A binder to this helical face of Fumarase D, from Enterobacterales, has to solve two chemical problems at once. It must cover exposed hydrophobic side chains, and it must accommodate the arginines and glutamates beside them, whose charges are costly to bury without a partner.

Target: MDYEAEAERRYQEMCRIVGDAVFVLTSERYETKRVAIADVLRTELAKGIEKWDEEQLQCMELAVRILEE

Starting antibody Fv: VH: QVQLVQSGAEVKKPGASVKVSCKGSGYPFTFYFIFWVRQAPGQRLEWIGEILPLINLVKYNQKFKGRVTLTVDISASTAYMELSSLRSEDTAVYYCARDETVAGTVLDIWGQGTLVTVSS VL: DVVMTQSPLSLPVTPGEPASISCRSSQSLLDSNGYNYLNWYLQKPGQSPQLLIYGASNRASGVPDRFSGSGSGTDFTLKISRVEAEDVGVYYCMQSLEYPLTFGQGTKVEIK

Co-folded model of the target and the binder:
Amino acid sequence: MDYEAEAERRYQEMCRIVGDAVFVLTSERYETKRVAIADVLRTELAKGIEKWDEEQLQCMELAVRILEE
Amino acid sequence: QVQLVQSGAEVKKPGASVKVSCKGSGYPFTFYFIFWVRQAPGQRLEWIGEILPLINLVKYNQKFKGRVTLTVDISASTAYMELSSLRSEDTAVYYCARDETVAGTVLDIWGQGTLVTVSS
Amino acid sequence: DVVMTQSPLSLPVTPGEPASISCRSSQSLLDSNGYNYLNWYLQKPGQSPQLLIYGASNRASGVPDRFSGSGSGTDFTLKISRVEAEDVGVYYCMQSLEYPLTFGQGTKVEIK
């Protein structure tokens, strides 16, 4: 199994998820700062497996940890 | 099979440095935090620090006051912990561990441990 | 720092009997979403630690269901419903809510 390619694919998915959150904030005229992005992601995390698969939830959790650092 | 394999035991004199390696295999190495934890004889497990290889994000236990450096070699899927200015109280088994989830720190895979003995 | 206190520190058991280990934290480990940042690890003789329980009550993959965790806030318990010979070792609780991450003293479980 090519774990380097899998890591790159997961990183791209995480970036896409974060980018979507930035555009949600922008379209609603909120400030695009780390805490606001993390709050959007926490709202999506709360929707759980009903909306997101396990990998996507893991990407969101990692992104929140990075943003809140 | 997910695994963390550490470098062998080290004997050091006070004032020296030690660098312990931790090679990960069987999983996407860069996407998971690697934690470093030590256990001195008769003492609790003690958190040293953590690194996320993906973006080289590090956090250190302030107890070590700049004596510890965490690095990674992504191409080798290997994390390193370097501890400088060694003292006798640094004699311990040093572990690396993988954080399975980033929420709440869940150390699901541990290396076999590396004994570092500091004696004069 | 969050201080983690385990009791008992030594727990001799007879195989087939239950065992119970307490862990207390100096501050609440419960977040606003109801998650407890409390994990349990077992270190068998001559081995590295292995994860047993995360989030106070969730068994890690491959952990037998005779292990269960309970509690919330500052008071947590690990139970082994029927101790087996392979369960001997030192059990540690760990909090992951606040830096620095901290462990309990360990509870040594051994066959008497």

H: and L: mark the antibody's heavy and light chains, each numbered sequentially, and target residues have no prefix. Every structure and binding outcome here comes from computation, with nothing measured. Each round mutates the parent, the best design so far, and only an improvement replaces it.

Round 1 examines binding for H:L52→F with H:E100→K, and the predicted result is a large gain over the starting design. In CDR-H2, H:F52 covers L62 and I66 as leucine did. In CDR-H3, H:100 only grazes Q58 with either charge. Elsewhere, H:F31 adds A7 and M14 and H:Y32 hydrogen-bonds to Q58, while the H:E50 salt bridge to R65 opens. Both mutations carry forward, their contributions still unseparated.

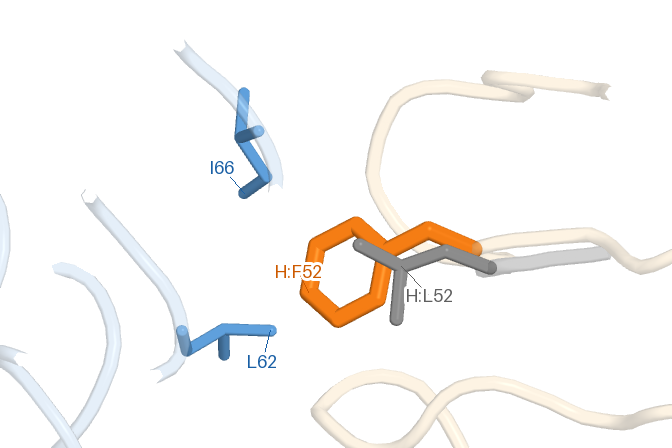
H:L52→F beside L62 and I66, with the old side chain gray, the new one orange and target residues blue. Throughout, dashed lines are the polar contacts of just the one model drawn; the text follows the consensus of the predictions, so the two can differ.

Round 2 sets H:F31→L against the target: a large predicted regression. This CDR-H1 phenylalanine spans two helices, touching A7, R10, Y11, M14, C59 and L62. Leucine reaches only A7 and R10, and H:Y32 loses its hydrogen bond to R10. In this parent, the smaller side chain apparently cannot bridge the helices.

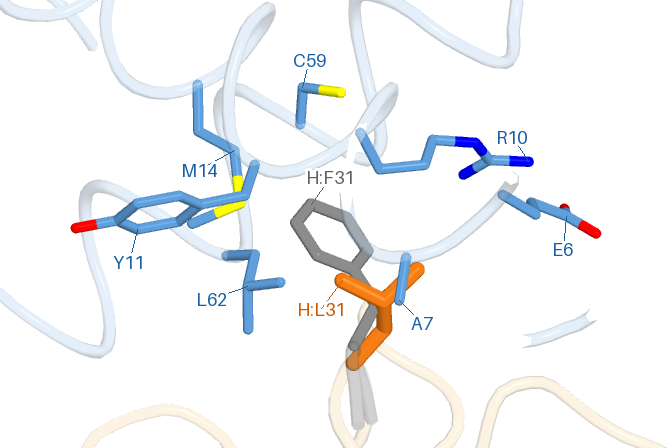
H:F31→L among E6, A7, R10, Y11, M14, C59 and L62.

In round 3's H:G104→F variant, predicted recognition is far poorer. The CDR-H3 glycine hydrogen-bonds to R65 through its backbone, whereas the variant cannot be placed reliably. The loop may need glycine's small size or its unusual backbone freedom.

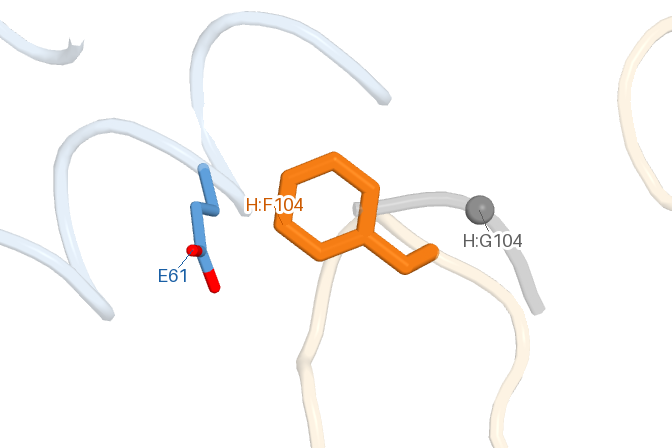
H:G104→F shown with E61.

Round 4 examines H:T30→I with H:T105→R, and the computed result is a large loss. The threonines lightly brush A7 and R65, respectively, and the variant has no dependable binding geometry. An arginine near R65 could be repelled, but neither mutation is tested alone.

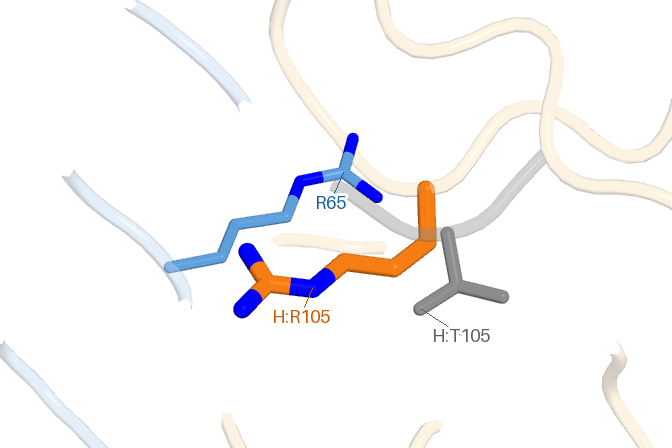
H:T105→R shown with R65.

Round 5 sets H:G26→Y and H:T101→K against the target: a steep predicted regression. In the parent, the H:G26 backbone bonds to Y3 and H:T101 rests against Q58 and L62. The variant's placement is uncertain, so new contacts cannot explain the result, though lysine's charge may sit poorly beside L62.

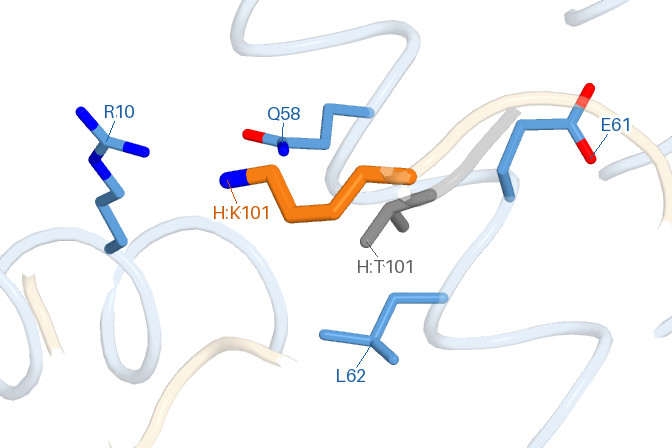
H:T101→K laid onto the parent's pose, with R10, Q58, E61 and L62.

In round 6's H:F31→I variant, modelled recognition is poorer. Isoleucine keeps only A7 and R10 from the ring's broad footprint. H:Y32 loses its bonds to R10 and Q58, and H:I55 leaves I66. H:E50 regains R65, apparently without making up the difference.

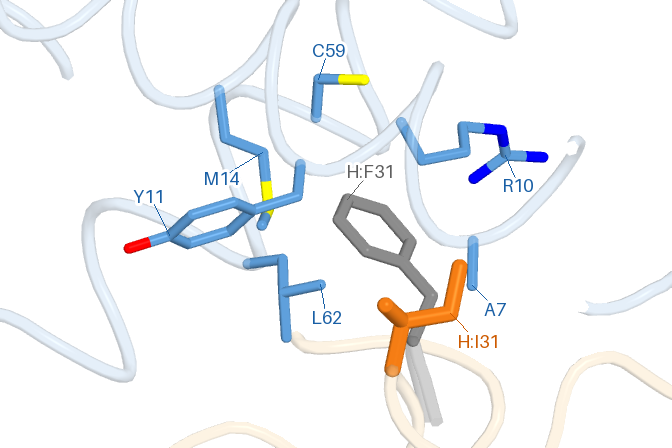
H:F31→I among A7, R10, Y11, M14, C59 and L62.

Round 7 examines the reversion H:F52→L, and the predicted result is a gain. Either residue covers L62 and I66, so the ring seems unnecessary, although the contacts hardly explain the preference. This new parent differs from the start only by H:E100→K, which therefore accounts for the earlier gain. Lysine plausibly suits the target's net negative charge better than glutamate does.

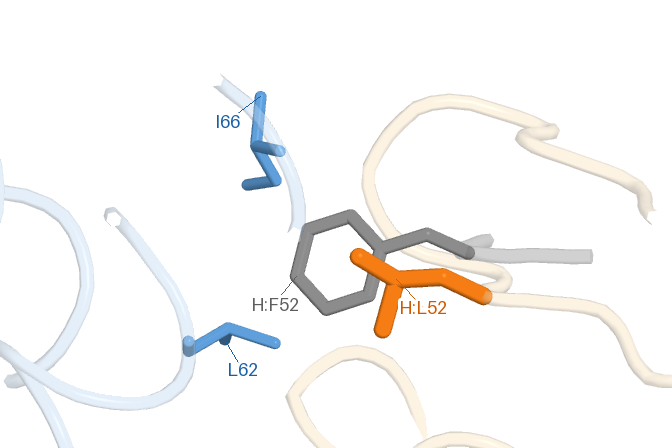
H:F52→L beside L62 and I66.

Round 8 sets H:L57→P and H:A103→G against the target: a predicted regression. Proline gives up most of leucine's contact with E69, and the parent's H:K100 backbone bond to Q58 disappears. New backbone bonds from H:G103 and H:G104 to E61, plus a contact between L:N33 and A46, apparently fail to compensate.

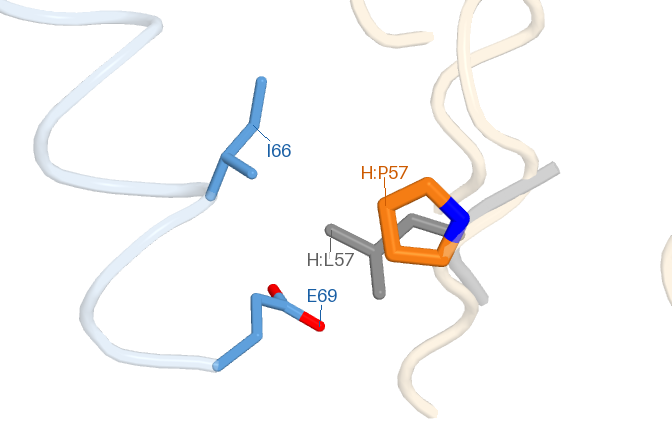
H:L57→P beside I66 and E69.

In round 9's variant, H:F31→L with H:T105→I, predicted recognition is better, and it becomes the parent. H:L31 gives up Y11, M14 and C59 but touches A7, R10 and L62, bridging the helices as it did not in round 2. H:I105, like threonine, merely skims R65. Both H:52 and H:105 differ from that earlier variant, so leucine's value may depend on context, and neither mutation earns sole credit.

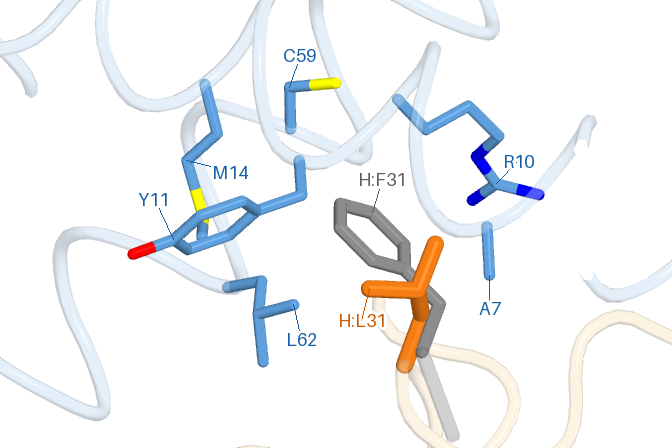
H:F31→L among A7, R10, Y11, M14, C59 and L62.

Round 10 examines H:D99→E with H:V102→A, and the computed result is a loss. The longer acid keeps the salt bridge to R65, but H:A102 lacks valine's backbone bond to that arginine. Bonds from H:Y32 to R10 and H:K100 to Q58 also vanish, suggesting that even conservative CDR-H3 changes can disturb the wider interface.

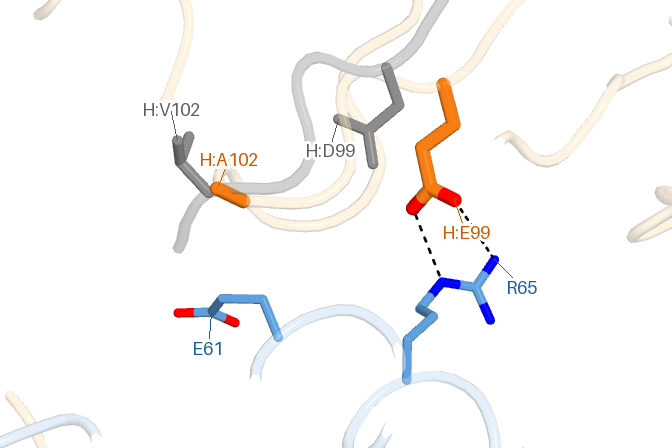
H:D99→E and H:V102→A with E61 and R65.

Round 11 sets H:L31→F and H:T101→G against the target: a large predicted regression. The ring recovers Y11, M14 and C59, but glycine gives up threonine's close fit against E61 and L62. H:V102 and H:G104 both lose their backbone bonds to R65, perhaps because the loop becomes too flexible.

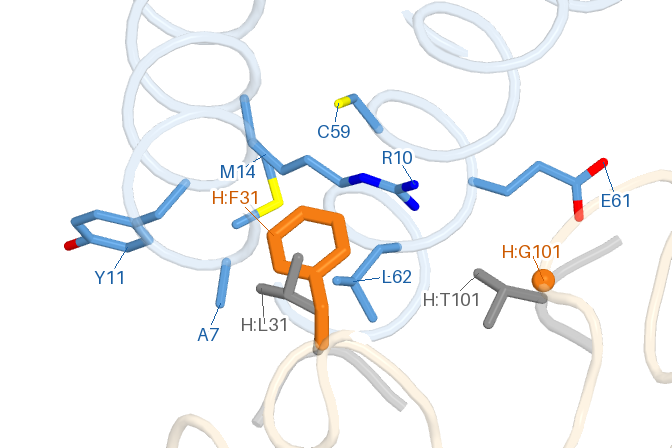
H:L31→F and H:T101→G with A7, R10, Y11, M14, C59, E61 and L62.

In round 12's variant, H:T101→L with H:A103→G, predicted recognition is about unchanged, so the parent stays. Leucine keeps E61 and L62 and adds Q58, while H:103 remains peripheral. A new salt bridge from H:K100 to E54 may help offset the lost H:V102 bond to R65 and H:F33 contact with L62.

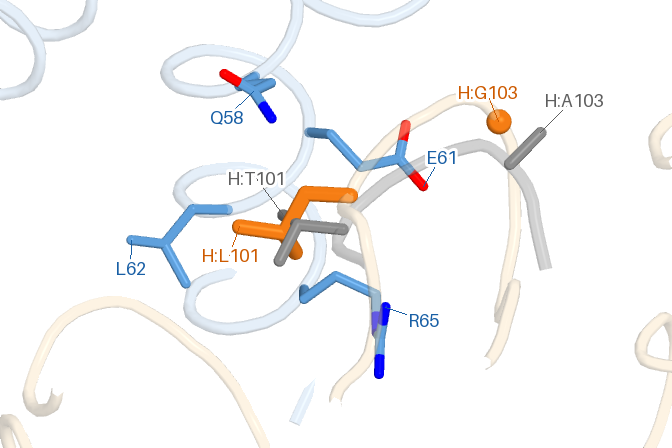
H:T101→L and H:A103→G with Q58, E61, L62 and R65.

Round 13 examines H:K100→M with H:G104→D, and the predicted result is a large loss. Their respective backbone bonds to Q58 and R65 disappear, and H:L31 and H:F33 both leave L62. Aspartate forms no salt bridge with R65, a reminder that opposite charges also need suitable geometry.

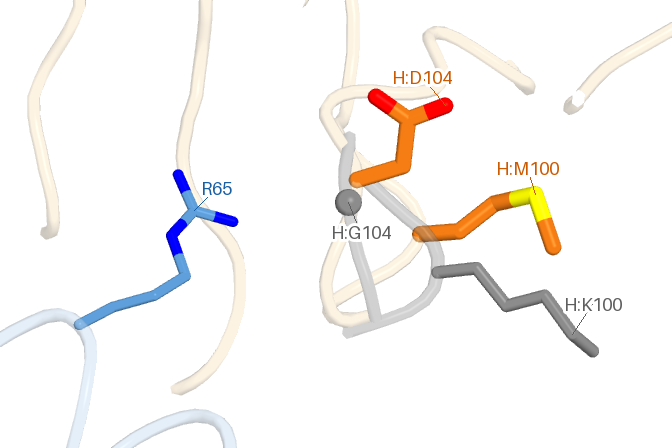
H:G104→D and H:K100→M shown with R65.

Round 14 sets H:L31→F and H:T101→F against the target: a large computed regression. H:F31 regains its broad footprint, while H:F101 keeps L62 but trades E61 for Q58. Both backbone bonds to R65 vanish, as in round 11. Extra packing in CDR-H1 seems unable to repay a disturbed CDR-H3.

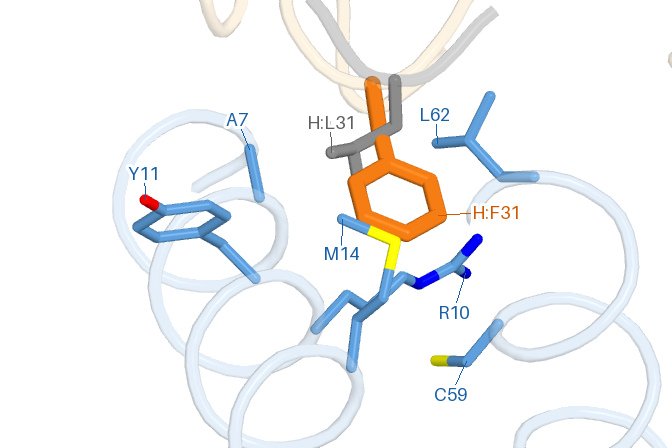
H:L31→F among A7, R10, Y11, M14, C59 and L62.

In round 15's variant, H:P28→W with H:A103→Y, predicted recognition is far poorer. The parent's proline lies against E6 and A7, and its alanine just reaches E61. No trustworthy complex emerges with the two aromatics, either of which might crowd the site.

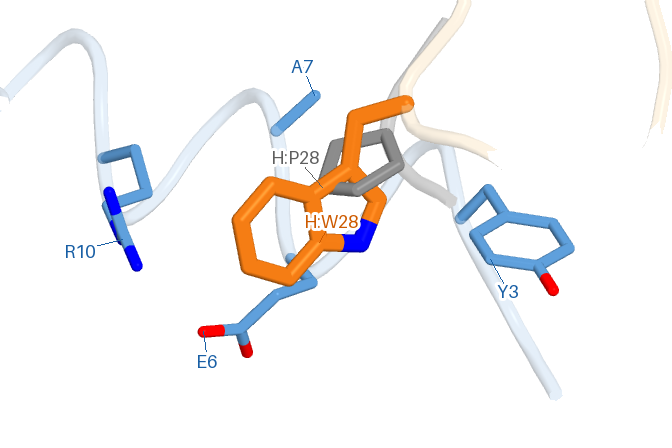
H:P28→W beside Y3, E6, A7 and R10.

Round 16 examines H:G104→P, and the modelled result is a large loss. The backbone bond to R65 goes, along with those from H:K100 to Q58 and the H:Y32 bond to R10. Proline restricts backbone angles, so this supports the inference that the loop needs a shape most accessible to glycine.

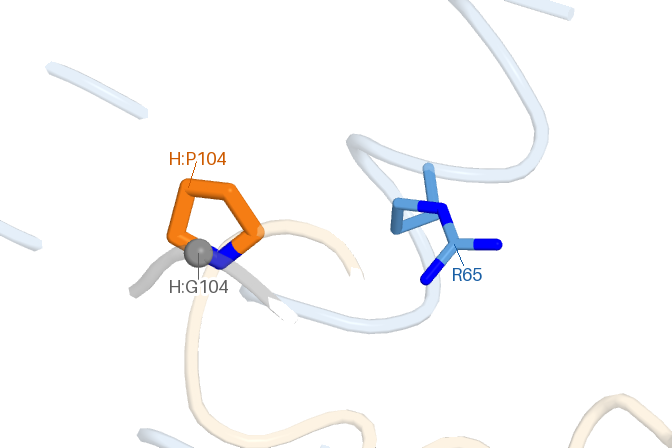
H:G104→P shown with R65.

Round 17 sets H:G26→Y and H:Y27→I against the target: a predicted regression. H:Y26 leans against Y3 in place of glycine's backbone hydrogen bond, while H:27 remains marginal. The exchange may be unfavorable, or losing H:Y27 may unsettle CDR-H1 itself.

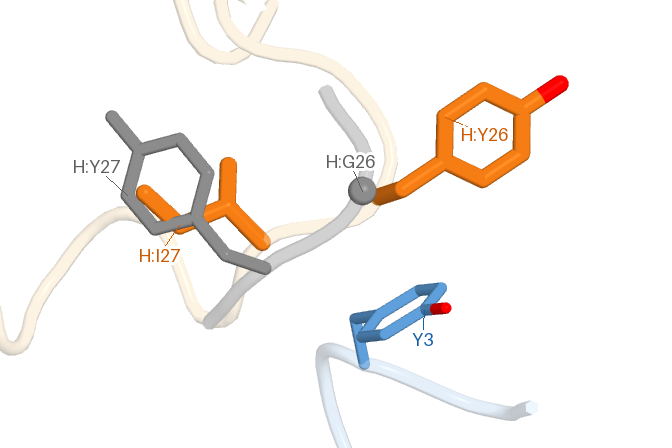
H:G26→Y and H:Y27→I beside Y3.

In round 18's variant, H:L52→V with H:T101→V, predicted recognition is far poorer. The parent's H:L52 covers L62 and I66, and its H:T101 meets E61 and L62, but the variant settles into no reliable arrangement. Valine may be too short at H:52, though the two effects cannot be separated.

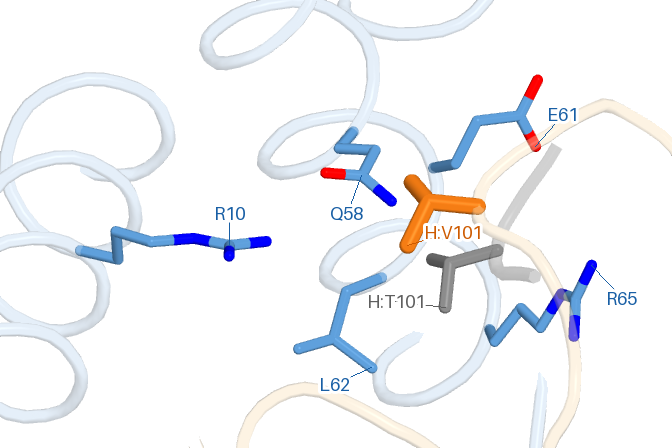
H:T101→V laid onto the parent's pose, with R10, Q58, E61, L62 and R65.

The best design overall comes from round 9 and carries H:F31→L, H:E100→K and H:T105→I. It is predicted to bind far better than the start, through a confidently modelled interface.

Final design: VH: QVQLVQSGAEVKKPGASVKVSCKGSGYPFTLYFIFWVRQAPGQRLEWIGEILPLINLVKYNQKFKGRVTLTVDISASTAYMELSSLRSEDTAVYYCARDKTVAGIVLDIWGQGTLVTVSS VL: DVVMTQSPLSLPVTPGEPASISCRSSQSLLDSNGYNYLNWYLQKPGQSPQLLIYGASNRASGVPDRFSGSGSGTDFTLKISRVEAEDVGVYYCMQSLEYPLTFGQGTKVEIK

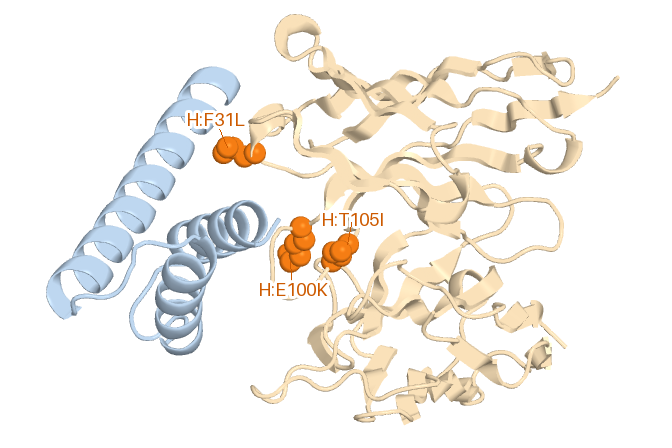
The final complex, with the target pale blue, the binder pale orange, and H:L31, H:K100 and H:I105 as orange spheres.

The predictions favor a heavy chain that combines hydrophobic cover with well-placed polar contacts. H:F33, H:L52 and H:I55 cover the L62 and I66 patch, flanked by H:L54 on Y11 and H:L57 on E69. H:31 does best with a hydrophobic side chain that reaches both R10 and L62, whether phenylalanine or, in a suitable background, leucine. H:G26, H:P28 and H:Y32 hold the helix from Y3 to R10.

In CDR-H3, they favor aspartate at H:99 and the backbones of H:V102 and H:G104 around R65, with lysine over glutamate at H:100. H:101 suits threonine, with leucine tolerated in one pairing, and H:I105 is supported only alongside H:L31. They argue against replacing H:G104 and, less certainly because the mutations were paired, against bulky aromatics at H:28 or H:103 and arginine at H:105. An added salt bridge or a broader contact is not expected to help if it costs the existing hydrogen bonds to R10, Q58 and R65.